A leucine on a helix of the target, a YCII-related domain-containing protein from Actinomycetes, formed a hydrophobic meeting point for the third and fourth helices of a 72-residue minibinder. The rest of the site extended along that target helix and onto neighbouring strands.

Target sequence: MSQYLILLYEDEGAYANAGQDVMNEVLQAHTTFGEKNASAVQGGNGLEPTGSATSIRSDGAGGFTVTDGPFAETKEALGGYYLVDAADLDEAIAIAKQVPARFGGVEVRPIMVFS

Starting binder: SELEKAAKEVKDIIEKKLGDDEESRKIVKLLKKDQQGAGFSFLLSYVKKDPKAIEEFANGLYDILLEKVKKQ

In silico complex, binder last:
């Protein structure tokens, strides 16, 4: 059994302008995903919009550049995550396909585990 | 924070709909599970922070939870 991070990337502008029917559909789909995969899902959370982000980069001289906003400005920005247990990458991908990403997509990233 | 206040307001609206029956206890259980997932907090972050929008979100969530409890 291995662990995987499922990263949700979504178009924030699309959600800000979505109506209640779209919001309810996505909410229901997330609820259904959580029920169907309850044994595999170990955790998850939504993130605040990218306007709440702070990015920090080394300047190459022992200091840092600190800027408001996400590390990279993208149309589809990181908005949430799930932590899942799966037997292998193929199973993790099958789980990830069930995650609603109405205006974006998801990335599956294996987690290095050391015990 | 504003997101924490909105989440509390959603919870309060849902709890006002609940009674002391088994259906209500199942709804509370599902709500706790839903709040541990990405869906609730992700979507709430995009809800306009006015009372009508928050109430509409809460009512939608309540209806979803109620429907799932009745299917069980």
């Amino acid at each position: 059994m291995s662990q995987y991070l499922i990263l949700l990337y979504e178009d924030e502008g699309a959600y800000a302008n979505a109506g209640q029917d779209v919001m309810n559909e996505v909410l229901q789909a997330h609820t259904t995903f959580g029920e169907k995969n309850a044994s595999a899902v170990q955790g998850g959370n939504g993130l605040e919009p990218t306007g709440s982000a702070t990015s920090i980069r080394s300047d190459g001289a022992g200091g840092f550049t600190v800027t408001d906003g996400p590390f990279a400005e993208t149309k589809e920005a990181l908005g949430g995550y799930y932590l899942v247990d799966a037997a292998d990458l193929d199973e993790a991908i099958a789980i990830a396909k069930q995650v609603p990403a109405r205006f974006g997509g998801v990335e599956v990233r294996p987690i290095m585990v050391f015990s | 924070s504003e997101l924490e206040k909105a989440a509390k307001e959603v919870k309060d609206i849902i709890e006002k709909k609940l009674g002391d029956d088994e259906e209500s206890r199942k709804i509370v259980k599902l709500l706790k599970k839903d709040q541990q997932g990405a869906g609730f907090s992700f979507l709430l972050s995009y809800v306009k922070k006015d009372p009508k929008a928050i109430e509409e979100f809460a009512n939608g969530l309540y209806d979803i939870l109620l429907e799932k409890v009745k299917k069980q």

All structures and outcomes here were computed, so each shift in binding is a prediction rather than a measurement. Every candidate was made by changing the template, the best binder up to that point.

## Candidate 1: A38Y/V47F

The binder's Ala38 rested against target Asn45 and Tyr82, while Val47 grazed target Met23. Enlarging both was predicted to weaken binding. No reliable pose emerged, so crowding is only a possible explanation.

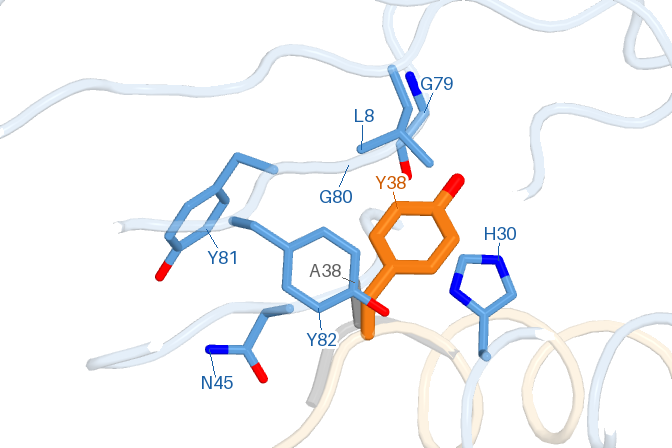
A38Y near target Asn45 and Tyr82, with the old side chain gray, the new one orange and target residues blue. In every panel, a dashed line is a polar contact in that particular model; a bond that most other predictions lack is treated as absent in the text.

## Candidate 2: G39D/K48L

Binder Gly39 lay just within reach of target Leu27, His30 and Tyr82, and Lys48 brushed target Ala16. The candidate scored below the template and could not be placed with confidence. A charged side chain may fit poorly where glycine had needed almost no room.

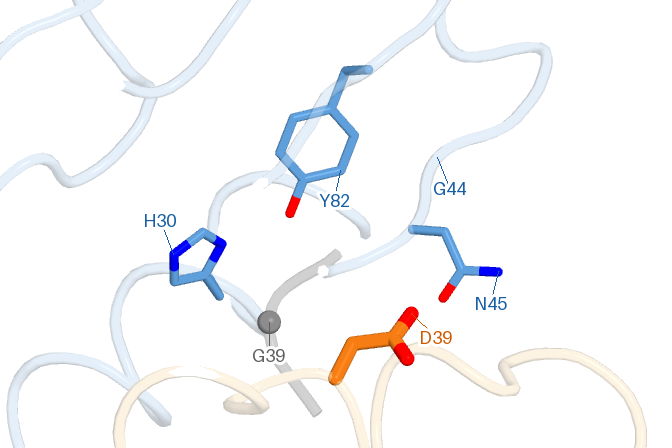
G39D laid onto the template's pose, near target His30 and Tyr82.

## Candidate 3: A38P/K68V

Binder Ala38 touched target Asn45 and Tyr82. Lys68 lay against target Thr31, hydrogen-bonded to Thr32 and formed a salt bridge with Glu35. With both replaced, the modelled interface improved, and this became the template.

Pro38 added target Gly44 to alanine's contacts, and Val68 still touched target Glu35, whose salt bridge passed to binder Lys33. Proline may have supplied a compact, rigid surface at the start of the third helix, although neither change was tested alone.

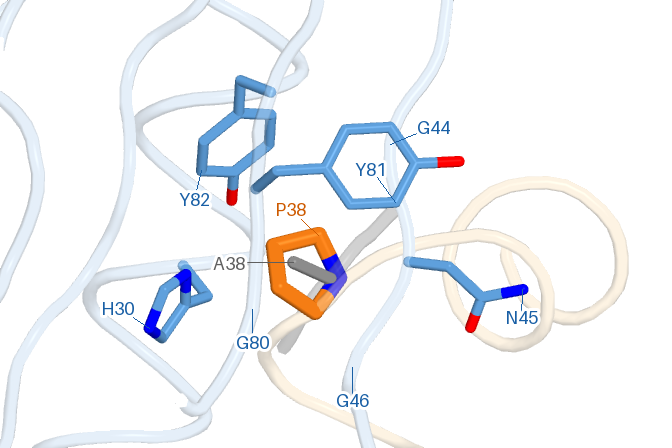
A38P beside target Gly44, Asn45 and Tyr82.

## Candidate 4: I64L/E67S

Binder Ile64 sat against target Leu27, Gln28 and Thr31, and Glu67 hydrogen-bonded to that same glutamine. The pair of changes was expected to hurt, and the pose was uncertain. Leucine's different branching or serine's shorter reach could have loosened the fit between helices.

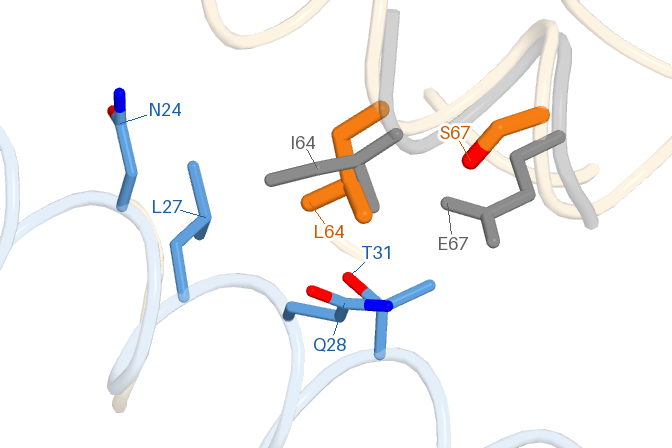
I64L/E67S opposite target Leu27, Gln28 and Thr31.

## Candidate 5: F42W/F57Y

The binder's Phe42 contacted target Glu10, Tyr15 and Gly79, while Phe57 leaned on target Leu27. Predicted binding was essentially unchanged, and the template stayed.

Trp42 also reached target Leu8, His30 and Gly46 and hydrogen-bonded to the Gly79 backbone. However, Tyr57 only skimmed target Gln20 and Leu27, and binder Asp34 let go of target Thr31. Gains and losses may have cancelled.

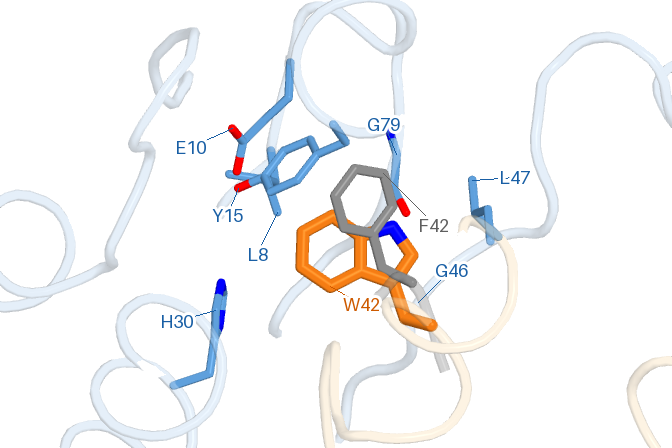
F42W among target Leu8, Glu10, Tyr15, His30 and Gly79.

## Candidate 6: G39P/I64L

Binder Gly39 lightly touched target Leu27 and His30, and Ile64 covered target Leu27, Gln28 and Thr31. This candidate scored far below the template, with no dependable pose. Both candidates carrying Leu64 had now fared poorly, and the larger drop here may reflect backbone strain from consecutive prolines.

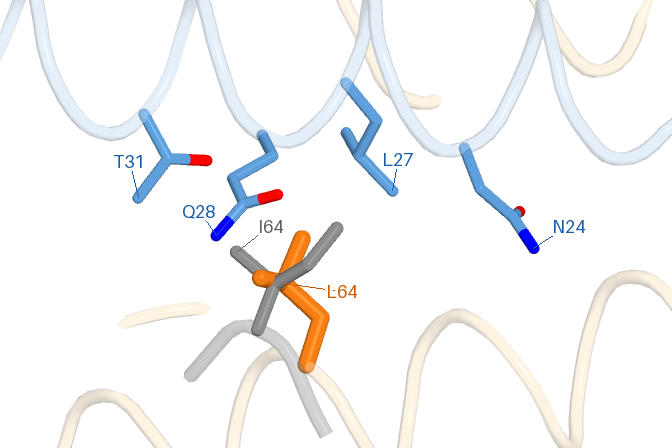
I64L facing target Asn24, Leu27, Gln28 and Thr31.

## Candidate 7: I54V

Ile54, in the binder's fourth helix, had no consistent contact with the target. Trimming it by one methyl group was predicted to weaken binding.

Val54 also stayed clear of the target, yet hydrogen bonds from binder Ser41 to target Asn45 and from binder Tyr46 to target Glu12 disappeared. Altered packing within the binder may have disturbed its binding face.

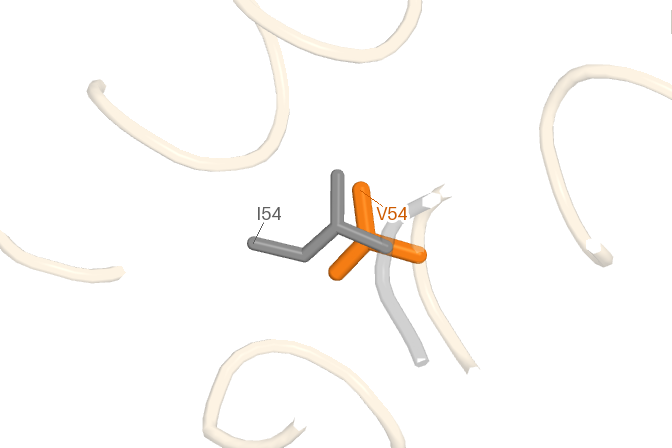
I54V, with no target residue close enough to be drawn.

## Candidate 8: L3K/D34H/F57N

Binder Leu3 met target Glu48, Asp34 hydrogen-bonded to target Thr31, and Phe57 rested on target Leu27. By the model, the result was less likely to bind, and its placement was unreliable. Losing hydrophobic cover over Leu27 is a plausible cause, but the three changes cannot be separated.

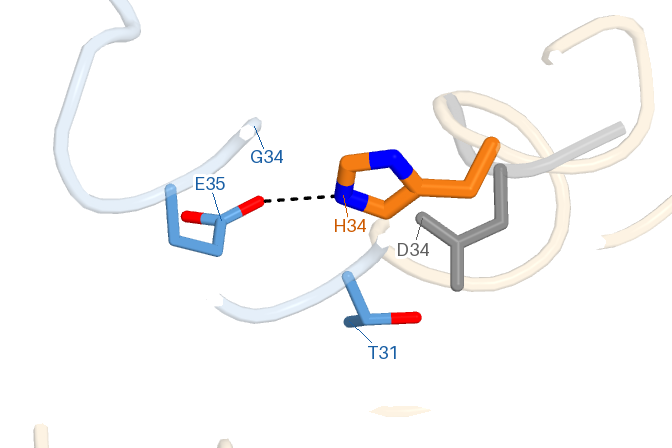
D34H near target Thr31, Gly34 and Glu35.

## Candidate 9: G37Q/V68N

Gly37, in a binder loop, brushed target Gly44, Asn45 and Gly46, while Val68 touched target Glu35. The modelled interface deteriorated, leaving no trustworthy pose. Glycine permits backbone angles that other residues resist, which this loop may have needed.

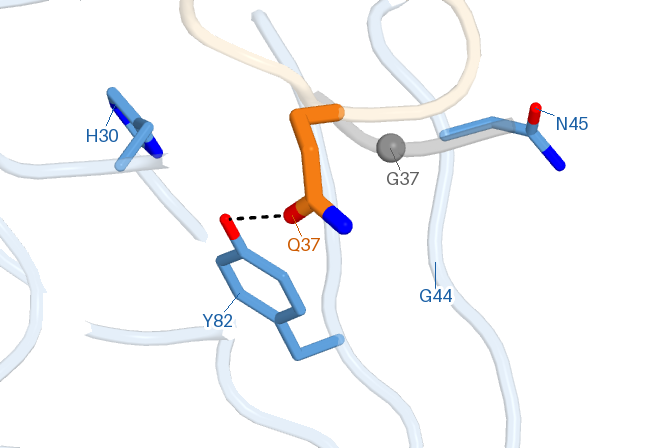
G37Q beside target Gly44 and Asn45.

## Candidate 10: K33S/E67L

Binder Lys33 paired with target Glu35 and hydrogen-bonded to the backbone of target Gly34, while Glu67 bonded to target Gln28. These changes were expected to hurt binding.

Ser33 made no lasting contact, Leu67 scarcely reached target Gln28, and binder Leu30 lost target Glu35. The polar links had apparently been removed without compensation.

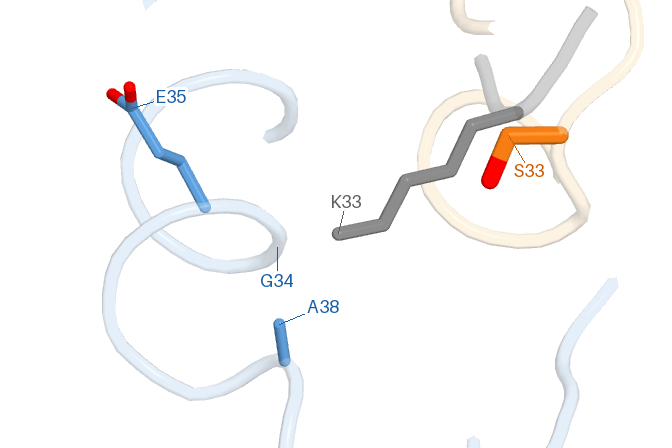
K33S near target Gly34, Glu35 and Ala38.

## Candidate 11: P38Q/F40W/V68R

Binder Pro38 nestled against target Gly44, Asn45 and Tyr82, Phe40 grazed target Leu27, and Val68 met target Glu35. The combination scored below the template.

The binder shifted. Gln38 made a backbone hydrogen bond to target Tyr82 but lacked proline's packing, and Trp40 remained peripheral. Arg68 bonded to target Thr32 and Glu35 as binder Lys33 lost its salt bridge, suggesting a trade with little net gain.

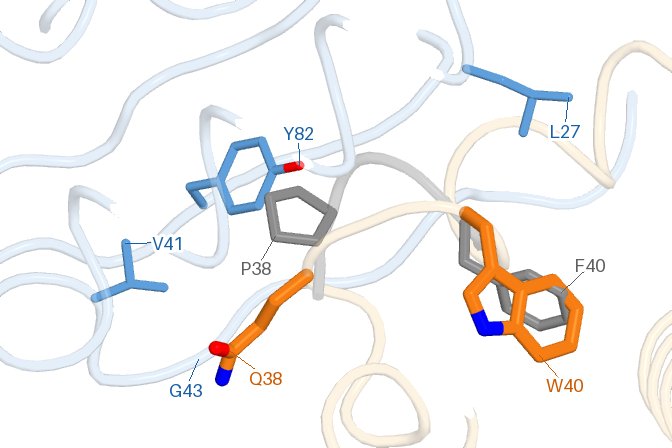
P38Q/F40W near target Leu27 and Tyr82, with the old binder laid onto the new pose.

## Candidate 12: D34S/F42M

Binder Asp34 hydrogen-bonded to target Thr31, and Phe42 lay against target Glu10, Tyr15 and Gly79. Replacing them was predicted to strengthen binding, and both changes were carried forward.

Ser34 had no steady partner, while Met42 touched target Leu8, Glu10 and Gly79. Binder Pro38 gained target Tyr81, although binder Tyr46 lost contacts. Flexible methionine may have settled better against the strands, or removing aspartate may have eased repulsion from target Glu35.

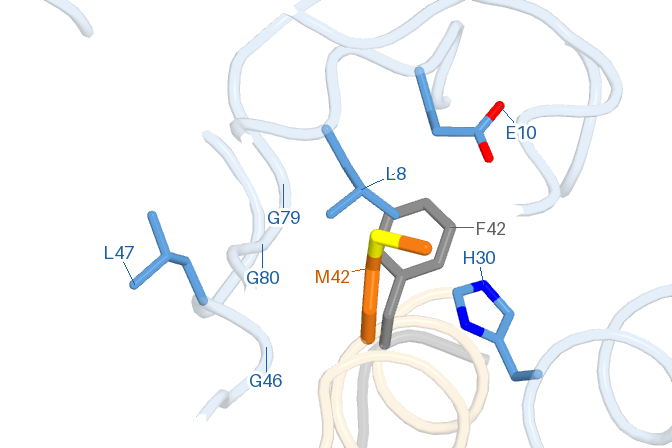
F42M among target Leu8, Glu10 and Gly79.

## Candidate 13: F40I

Binder Phe40 made only glancing contact with target Leu27. The isoleucine version scored above the template and replaced it.

Ile40 touched that leucine just as lightly, so the contacts do not explain the gain, though it belongs to this change alone.

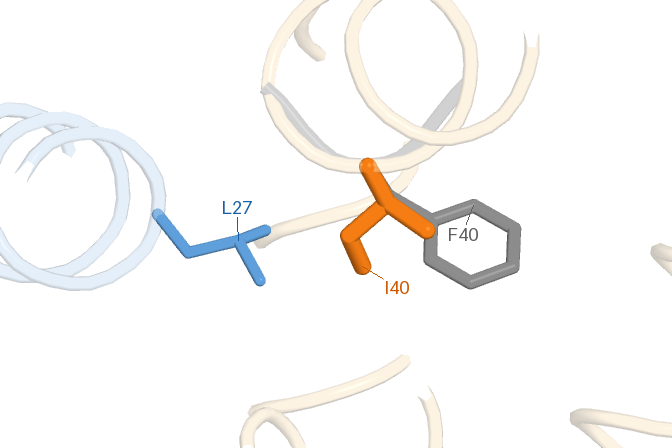
F40I beside target Leu27.

## Candidate 14: V28R/I40F/M42R

Binder Val28 had no regular target contact, Ile40 skimmed target Leu27, and Met42 met target Leu8, Glu10 and Gly79. The modelled interface deteriorated sharply.

Arg28 stayed off the target and Phe40 remained marginal. Arg42 formed a salt bridge with target Glu10 but left Leu8, and binder Gly37 lost its backbone bond to target Gly44. Burying a charge may have cost more than the bridge returned, and the favourable Ile40 had also been undone.

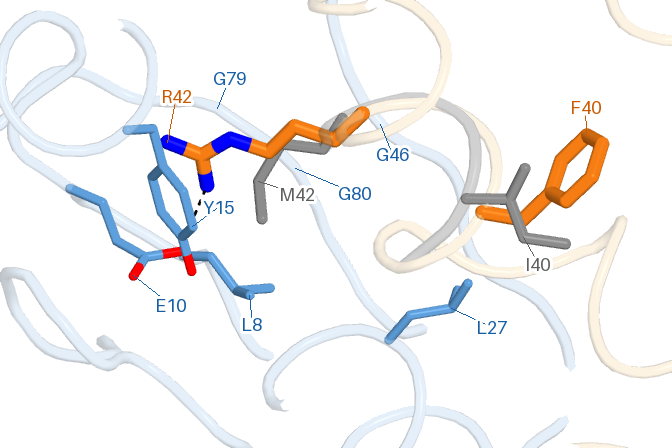
I40F/M42R with target Leu8, Glu10, Leu27 and Gly79.

## Candidate 15: G60N/D63N/E67D

Binder Gly60 hardly reached target Asn24, Asp63 had no stable target partner, and Glu67 hydrogen-bonded to target Gln28. Together the changes were expected to help, and they entered the template.

Asn60 now rested against target Asn24, while Asn63 and Asp67 made no steady contact. Binder Lys33 gained hydrogen bonds to the backbones of target Ala38 and Val41, though Met42 lost target Leu8 and Glu10. Filling the space beside Asn24 or reducing the binder's negative charge may have contributed.

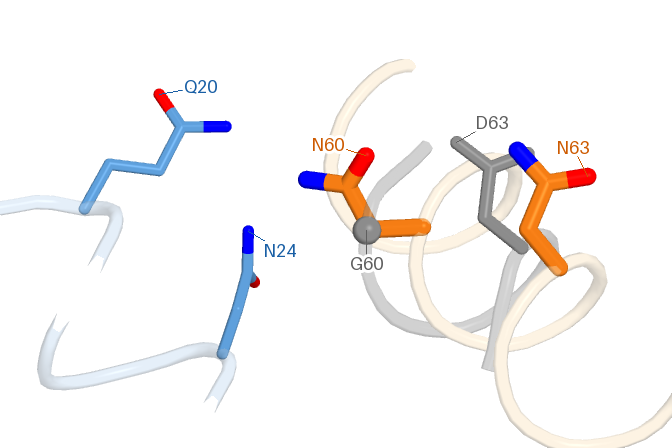
G60N/D63N near target Gln20 and Asn24.

## Candidate 16: P38M/V68K

Binder Pro38 sat among target Leu8, His30, Asn45, Gly80 and Tyr82, and Val68 touched target Glu35. By the model, this candidate was far less likely to bind.

Met38 kept proline's partners and added target Tyr81, and Lys68 regained its bonds to target Thr32 and Glu35. Binder Lys33, however, lost contacts with target Gly34 and Ala38. The contacts alone hardly explain so large a drop; proline's rigidity may have mattered more than extra reach.

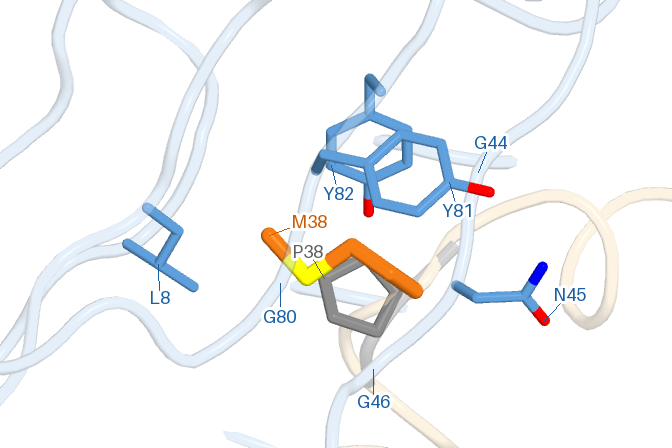
P38M among target Leu8, Asn45, Tyr81 and Tyr82.

## What the predictions favor

Candidate 15 was the best design and scored far above the start, with a confidently modelled interface. It carried D34S/A38P/F40I/F42M/G60N/D63N/E67D/K68V.

Final binder: SELEKAAKEVKDIIEKKLGDDEESRKIVKLLKKSQQGPGISMLLSYVKKDPKAIEEFANNLYNILLDVVKKQ

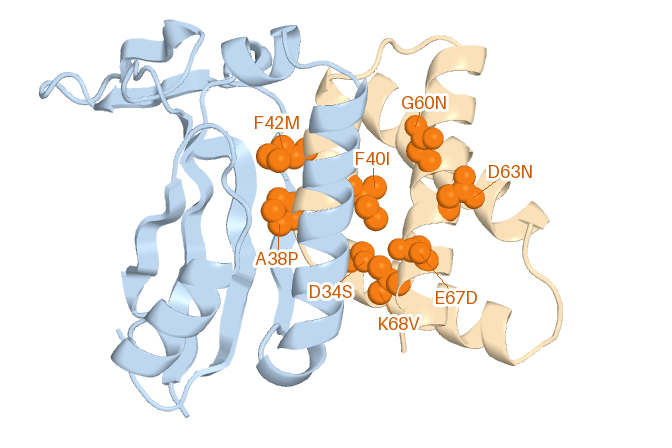
The final complex, with the target pale blue, the binder pale orange and side chains that differ from the start as orange spheres.

The predictions favor hydrophobic cover for target Leu27, supplied by binder Leu43, Phe57, Leu61 and Ile64, with binder Met42 and Tyr46 against target Tyr15. At the strands they favor a compact fit: binder Gln36 and Gly37 bonding backbone to backbone with target Gly44, Pro38 beside target Tyr82, and Ser41 hydrogen-bonding to target Asn45 and Gly46. At the binder's edges they favor a long hydrogen-bond donor at 33, asparagine at 60, valine at 68 and isoleucine at 40 and 54. Only the two isoleucines were tested in isolation.

Changes to avoid, judging from combined substitutions, include replacing binder Gly37, Pro38 or Gly39, putting arginine at 42 and using leucine at 64. An added salt bridge was no guarantee of better predicted binding when neighbouring contacts were lost with it.